Interviewer: What is the target, and where does the antibody sit on it?

Designer: It is a helix-turn-helix domain-containing protein from Microbacteriaceae, possibly just one domain. The site spans helices and loops, mixing hydrophobic and charged side chains. Every structure and binding outcome here is computed rather than measured.

Interviewer: The target sequence is: MEALAHVEVTPAFLTQAEVAVLLGVPERTLEGWRLTKSGPPWLKFGRHVKYDRVDVLAWAREQRRG

The starting antibody Fv, numbered sequentially along each chain, is: VH: QVQLVQSGAEVKKPGSSVKVSCKASGGSISKYILSWVRQAPGQGLEWMGWIFQSVNMINYAQKFQGRVIITADESSNTAYMELNSLKSEDTAVYYCAKHQTDRDSDDDSYGNQGLDIWGQGTMVTVSS VL: DIVLTQTPLSLPVSLGDQASISCRSSQSLLDFFGHTNLHWYLQKPGQSPKLLIYKVSNRASGVPDRFSGSGSGTDFTLKISRVEAEDLGVYFCSQNVFFIPQTFGAGTKLELK

Computed backbone of the complex, before any changes:
């Protein structure tokens, strides 16, 4: 069982700043990862970058195993 | 700059519930992760859970899963921790504490997870 | 869960002494950026804990440079080069590796001989 034993799933999109807080990384790291396609999946709502909450958590879980 | 002020001491009977508040000033509670940590008399520190209100994400320590409810109200800038089915072992000082956030571009760790601001603590005594 | 073992549990000192406190973790505290998520707190009598050192060796704001942290892997040390009266209290190490519940060491009481 993962350390996060209970997370309430909500269909929510996170801002870059929120993902930075959640993952503990600088925003400029997220920006670089988008260019290299090496970070969590993202999408655009107009001119704003957003991250699907479920996708960010799934991506993060895979990084722990590496 | 951020300050956390908690509600006053409580005396409770076994089987009852307690709800401790943690009011923030000097910044929005929605912008950081807030943890609840308790300390039984003469004992160490025990993490209970955290909330990241802006993304509606809440995590509980497994020991407290099913007994603890952590919430936050952005309009009052206040977080809450409710602990149900109280037992004498729940007698402790309960703290809210803010996770570090650092917007300085020279720091590699934007969302550092050290607890940099603590409330003053709320003594909860459970006795018959 | 990650267990943090602190030694000693009690550390009697004279003012001006150097003090050294150990924290050993049951597993690596390294995140995928190569940062080690080990932090130190001081709790003075009757007060809330205060952050001293974050990520092994970084002093929190307002912490004097007589405090230093070091270590890697699973073994970590907090040193005080010259103990002052204001340094007395209980020191806790803690970890919060992403997706793992935060845990704390049992504490080391720094007290006068």
């Amino acid at each position: 069982m993962e350390a996060l034993a209970h997370v309430e799933v909500t269909p929510a999109f996170l801002t870059q700043a929120e993902v930075a807080v959640l993952l503990g990384v600088p925003e400029r790291t997220l920006e670089g990862w988008r260019l290299t396609k090496s970070g969590p999946p993202w999408l655009k709502f107009g001119r704003h970058v957003k991250y699907d909450r479920v996708d960010v958590l799934a991506w993060a879980r895979e990084q722990r195993r590496g | 700059q951020v300050q956390l002020v908690q509600s006053g001491a409580e005396v409770k009977k076994p089987g009852s519930s307690v709800k401790v508040s943690c009011k923030a000033s000097g910044g929005s509670i929605s912008k950081y992760i807030l943890s609840w940590v308790r300390q039984a008399p003469g004992q160490g520190l025990e993490w209970m859970g955290w909330i990241f209100q802006s993304v509606n994400m809440i995590n509980y320590a497994q020991k407290f899963q099913g007994r603890v409810i952590i919430t936050a109200d952005e309009s009052s800038n206040t977080a809450y921790m409710e602990l149900n089915s109280l037992k004498s072992e729940d007698t402790a000082v309960y703290y809210c504490a803010k996770h570090q956030t650092d917007r300085d571009s020279d720091d590699d760790s934007y969302g550092n997870q050290g607890l940099d601001i603590w409330g003053q603590g709320t003594m909860v005594t459970v006795s018959s | 869960d990650i267990v943090l073992t602190q030694t000693p549990l009690s550390l009697p000192v004279s003012l001006g002494d150097q003090a050294s406190i150990s924290c050993r973790s049951s597993q690596s505290l390294l995140d995928f950026f190569g940062h080690t998520n080990l932090h130190w707190y001081l709790q003075k009598p009757g007060q809330s804990p205060k952050l001293l050192i974050y990520k092994v060796s970084n002093r929190a704001s307002g912490v004097p440079d007589r405090f230093s942290g070091s270590g890697s892997g699973t073994d970590f040390t907090l040193k005080i080069s010259r103990v002052e009266a204001e340094d007395l209290g209980v020191y806790f190490c803690s970890q919060n590796v992403f997706f793992i519940p935060q845990t704390f060491g049992a504490g080391t009481k720094l007290e006068l001989k």

The first step pairs VH D108E with VH G111F. The aspartate forms a salt bridge with target R28, and the glycine grazes target G24 and V25. Good idea or bad idea for binding?

Designer: Bad idea; predicted binding drops, and no reliable pose emerges. Phenylalanine may crowd the loop, but the two effects can't be separated.

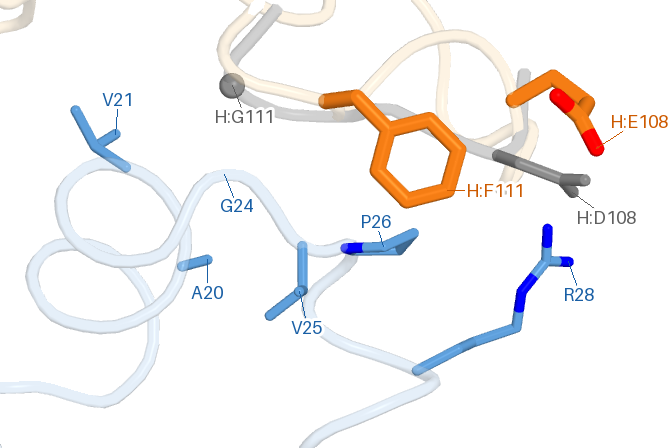
VH G111F and D108E near target G24, V25 and R28, with old side chains gray, new ones orange and target residues blue. Throughout, dashed lines are the polar contacts of just the one model drawn; the text goes by what most predictions agree on, which may be fewer bonds.

Interviewer: VH I33 rests against target V21. Where does VH I33L land relative to the parent sequence, our best so far?

Designer: On par, by prediction, so the parent stays. Leucine, similarly sized and hydrophobic, keeps that contact, though the bridge from VH D108 to target R28 disappears.

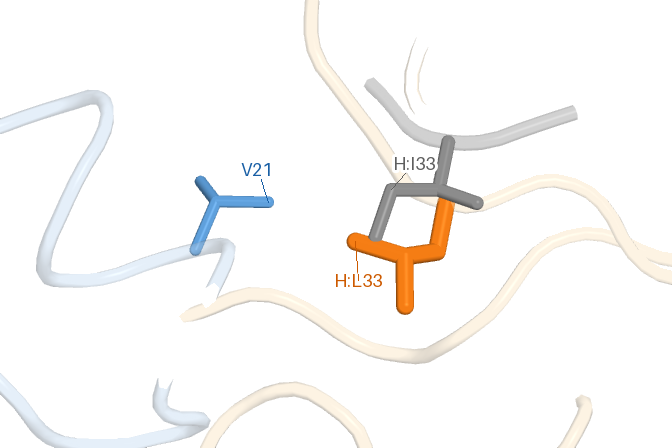
VH I33L beside target V21.

Interviewer: Next come VH S54K and S109G with VL F99Y and P101E. The first serine brushes target E18, the second G24 and P26. The phenylalanine lies against target L57, A60, R61 and R64; the proline has no steady partner. Would this be a step backward?

Designer: Yes, modelled binding worsens. With no dependable pose, contacts can't single out a cause.

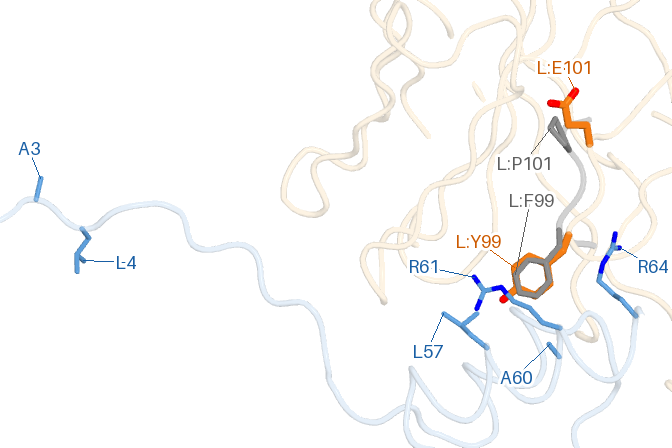
VL F99Y and P101E near target L57, A60, R61 and R64.

Interviewer: VL F32 packs against target W33, W59 and Q63. Is VL F32L worse at binding than the parent sequence?

Designer: No, they're predicted to be comparable, and the parent stays. Leucine keeps only target Q63, but VL F33 picks up target W59, perhaps compensating.

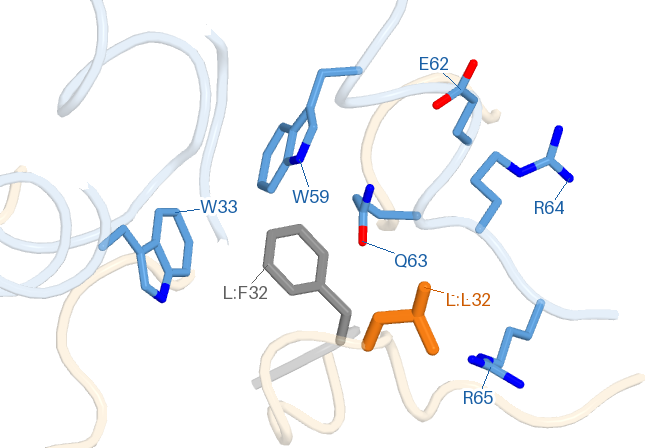
VL F32L near target W33, W59 and Q63.

Interviewer: Take VH F52H, V55R and N56W with VL I100L. On the target, the phenylalanine touches E18, V21 and L22, the valine L14, E18 and R53, the asparagine T10, and the isoleucine R64. Can I order this without worrying about losing binding?

Designer: No, binding is expected to drop, and the pose is uncertain. Added polarity or bulk may disrupt the hydrophobic patch, though no mutation is isolated.

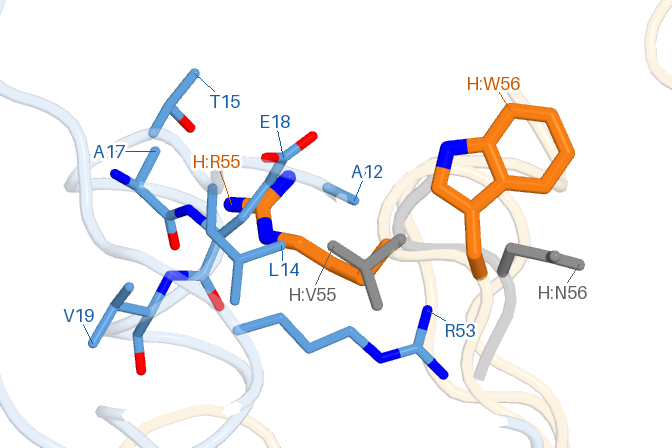
VH V55R and N56W, laid onto the earlier pose, near target L14, E18 and R53.

Interviewer: VH D107Q and VL P101Y replace residues with no consistent target contact. Good idea or bad?

Designer: Bad; computed binding falls. No trustworthy pose is available to explain why, and the starting design remains the parent.

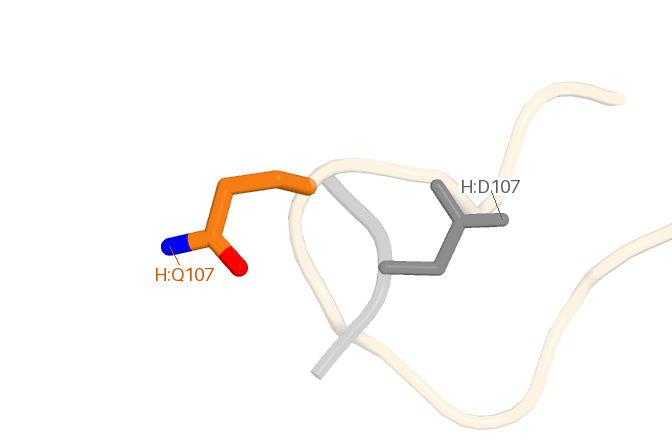
VH D107Q, with no target residue close enough to draw.

Interviewer: VH Y32F and D102P also replace residues without steady target partners. Where does this pair land?

Designer: Above the parent sequence in predicted binding, so both carry forward. The phenylalanine grazes target V21, the proline packs against target V25 and P26, and VH Y110 gains target T29. Proline plausibly suits this nonpolar surface better than charged aspartate, though either mutation could contribute.

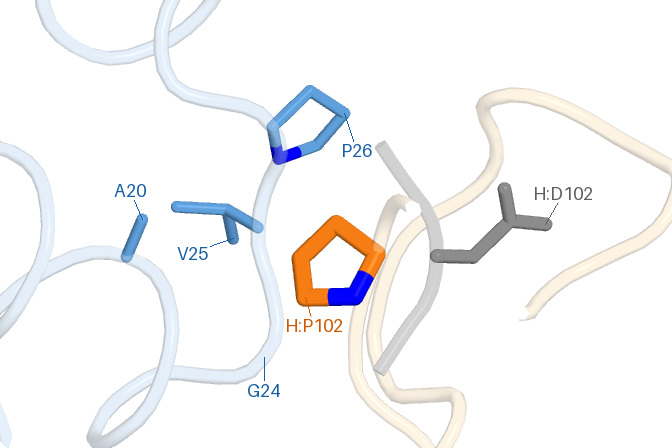
VH D102P near target V25 and P26, with the old binder laid onto the new pose.

Interviewer: Now VH F32Y, N56G and G111D with VL F99Y. On the target, the VH phenylalanine brushes V21, the asparagine hydrogen-bonds to T10 and R53, the glycine bonds backbone to backbone with G24, and the VL phenylalanine meets L57, A60 and R61. A step backward?

Designer: Yes, a large one in the prediction. The bonds to target T10 and G24 vanish, and VL Y99 shifts to target R61 and R64. VH P102 and Y110 lose some packing, while VH D104 approaches target E27, a like charge. Any of these could hurt.

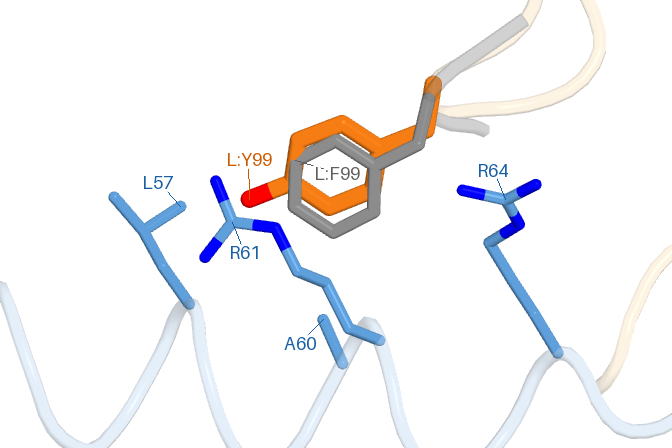
VL F99Y near target L57, A60, R61 and R64.

Interviewer: VH F52 covers target E18, V21 and L22. Is VH F52S worse than the parent sequence?

Designer: Yes, predicted binding is far worse, with no settled pose. Small, polar serine probably can't replace the ring's hydrophobic packing.

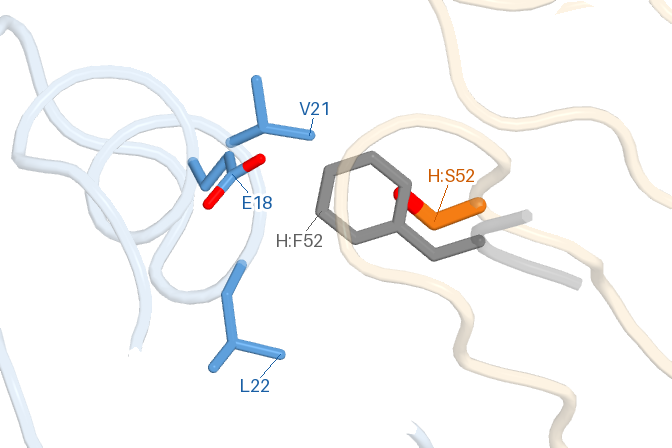
VH F52S near target E18, V21 and L22.

Interviewer: VL F99 sits against target L57, A60 and R61. Can I safely order VL F99V?

Designer: No, expect weaker binding. Valine retains only target R61, and is probably too short to span that helical surface.

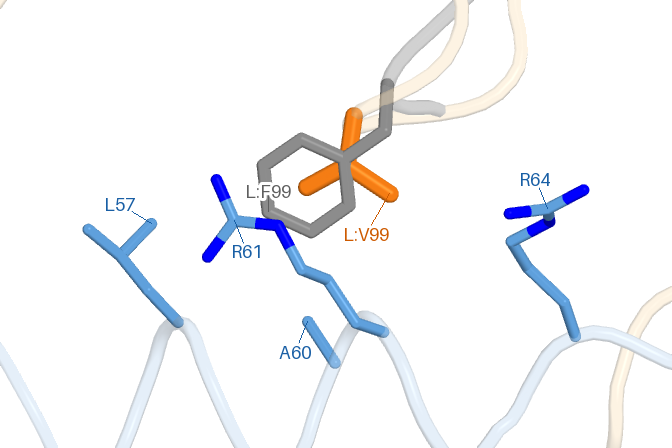
VL F99V near target L57, A60 and R61.

Interviewer: VH S54 now hydrogen-bonds to target E18. VH S54H: good idea or bad?

Designer: Bad; modelled binding drops sharply, leaving no convincing pose. Histidine may be too bulky where a small hydroxyl fits the carboxylate.

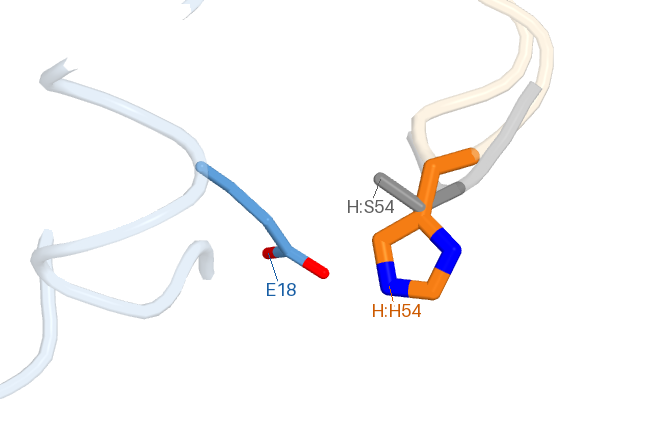
VH S54H beside target E18.

Interviewer: VH N56 bonds to target T10 and R53, and VL F33 contacts target V25 and W33. Where does VH N56D with VL F33L land?

Designer: Level with the parent in the prediction, so neither is kept. Aspartate retains only the backbone bond to target R53, and leucine keeps both contacts, while VH Y110 loses target V25. The bond to target T10 seems dispensable.

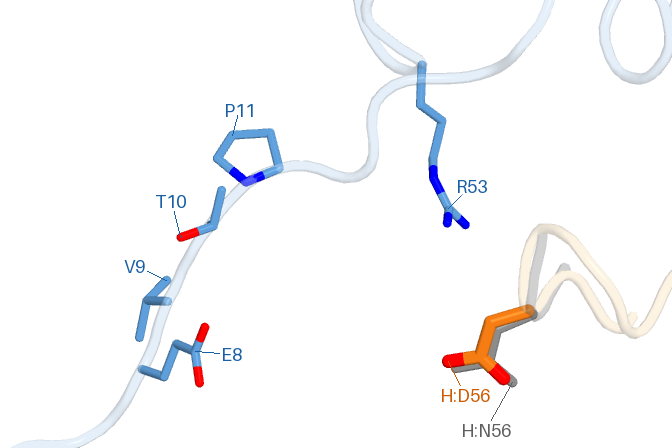
VH N56D near target T10 and R53.

Interviewer: VH P102 nestles against target V25 and P26. Would VH P102L be a step backward?

Designer: Yes, computed binding worsens. Leucine touches the same residues, so contacts don't explain it. Proline's rigidity may hold the loop in a useful shape.

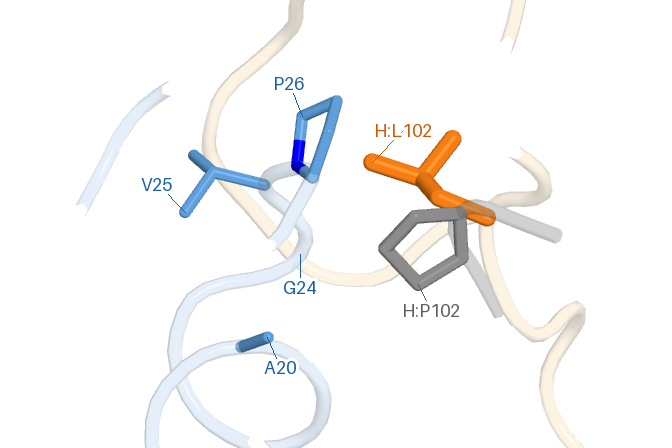
VH P102L near target V25 and P26.

Interviewer: Consider VH K31R, F52L and P102V with VL F33Q. On the target, the lysine skims V21, the VH phenylalanine covers E18, V21 and L22, the proline V25 and P26, and the VL phenylalanine V25 and W33. Is this variant worse?

Designer: Yes, far worse by prediction. Leucine loses target E18 and glutamine loses target V25, while arginine and valine keep the old contacts. VH I33, S54 and Y110 each lose an interaction too, suggesting widespread loosening.

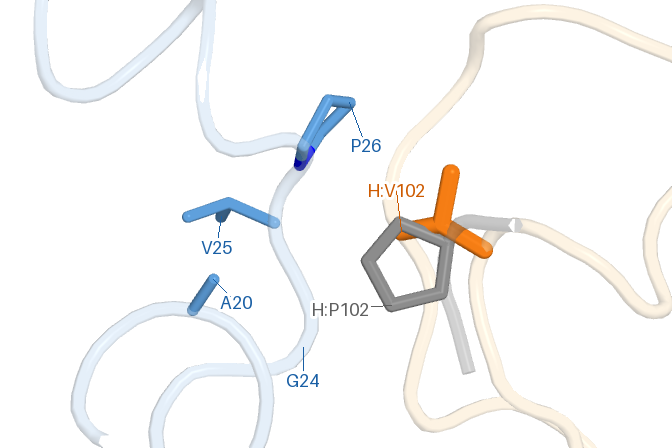
VH P102V near target V25 and P26.

Interviewer: Next are VH N56G and Y110S with VL F33L and I100H. On the target, the asparagine bonds to T10 and R53, the tyrosine contacts V25 and P26 and bonds to T29, the phenylalanine meets V25 and W33, and the isoleucine R64. Can I order this without losing binding?

Designer: Yes, binding is predicted to improve, and all four carry forward. Glycine and histidine only graze the target, serine keeps target P26, and leucine holds both contacts. Target L23 passes from VL F98 to VL F32. These sparser contacts don't explain the gain.

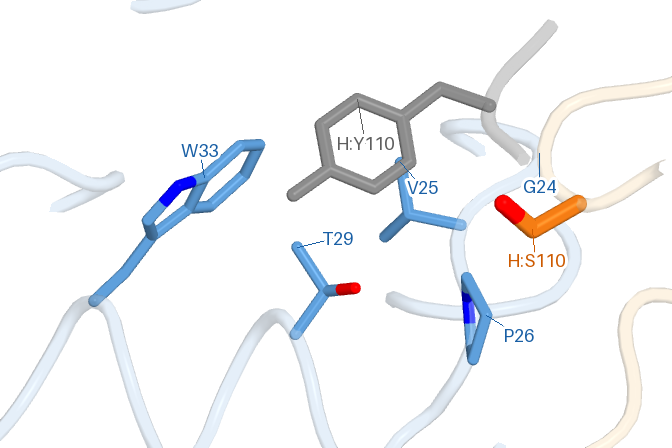
VH Y110S near target V25, P26 and T29.

Interviewer: VH R103 just reaches target P26. VH R103S: good idea or bad?

Designer: Neither, really. Predicted binding holds steady, and the parent stays. Serine makes no lasting contact, suggesting the arginine adds little.

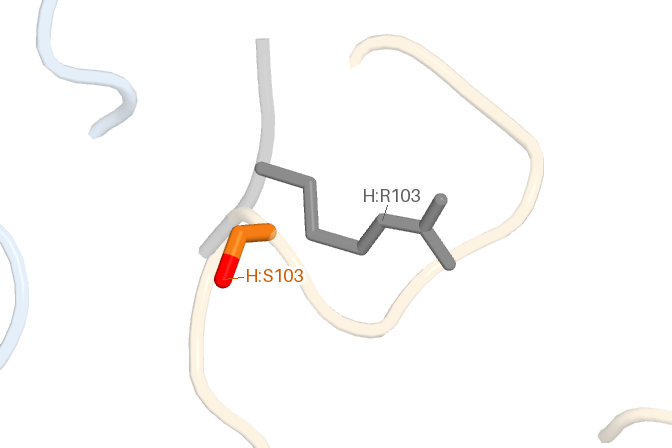
VH R103S, with no target residue close enough to draw.

Interviewer: VH I33 still rests on target V21. Where does VH I33Y land?

Designer: Above the parent sequence in modelled binding, so it is kept. Tyrosine packs against target V21 and L22 and hydrogen-bonds to the latter's backbone. Its reach and hydroxyl probably supply what isoleucine and leucine lack. Elsewhere, VH K31 gains a salt bridge with target E18, and VH M57 and T101 gain packing, though VH F52 loses target E18.

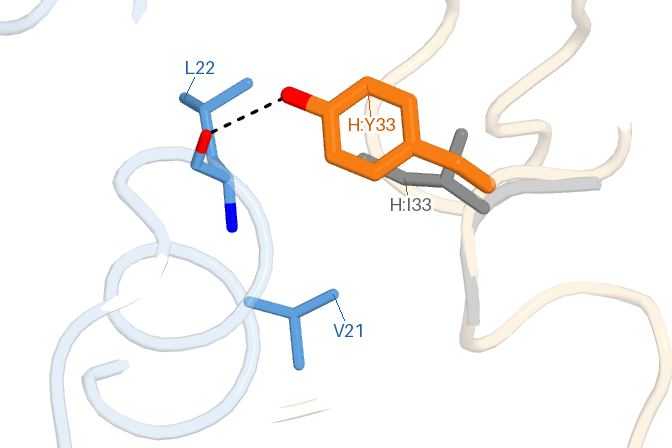
VH I33Y beside target V21 and L22.

Interviewer: VH R103 now brushes target P26 and R28. Would VH R103M be a step backward?

Designer: No, the prediction is more like standing still, so arginine stays. Methionine makes the same glancing contacts; charge seems unimportant here.

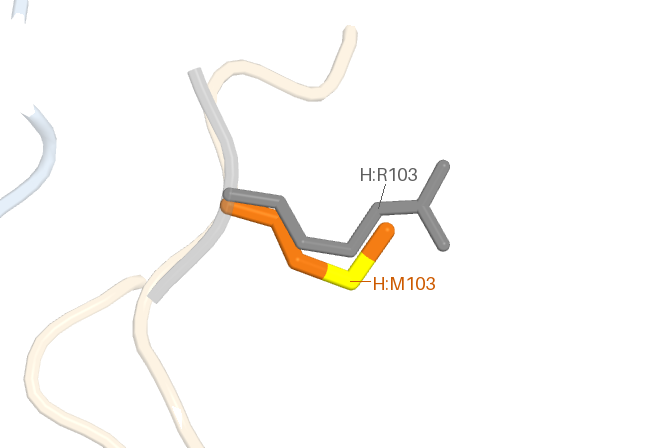
VH R103M, with no target residue close enough to draw.

Interviewer: Which design is best overall?

Designer: The one carrying VH Y32F, I33Y, N56G, D102P and Y110S with VL F33L and I100H. Its predicted binding is far better than the starting design's, with moderate confidence in the interface.

Its sequence is: VH: QVQLVQSGAEVKKPGSSVKVSCKASGGSISKFYLSWVRQAPGQGLEWMGWIFQSVGMINYAQKFQGRVIITADESSNTAYMELNSLKSEDTAVYYCAKHQTPRDSDDDSSGNQGLDIWGQGTMVTVSS VL: DIVLTQTPLSLPVSLGDQASISCRSSQSLLDFLGHTNLHWYLQKPGQSPKLLIYKVSNRASGVPDRFSGSGSGTDFTLKISRVEAEDLGVYFCSQNVFFHPQTFGAGTKLELK

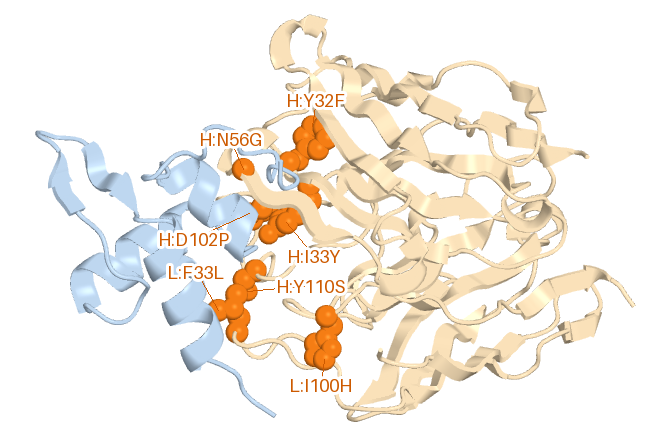
The final complex, with target pale blue, binder pale orange and side chains that differ from the start as orange spheres.

Interviewer: So what does this target want from a binder?

Designer: The predictions favor aromatics over target V21 and L22, with tyrosine at VH 33 and phenylalanine at VH 52. They favor proline at VH 102 against target V25 and P26, and phenylalanine at VL 99 against target A60 and R61. At VL 33, hydrophobic leucine appears sufficient.

Around that core, small VH S54 and positive VH K31 engage target E18, VH G111 bonds to the backbone of target G24, and VH D104, D106 and D107 engage target R28.

The predictions argue against serine at VH 52, valine at VL 99, histidine at VH 54 and leucine at VH 102. Replacing VH G111 also looks risky, though that evidence comes only from combined mutations.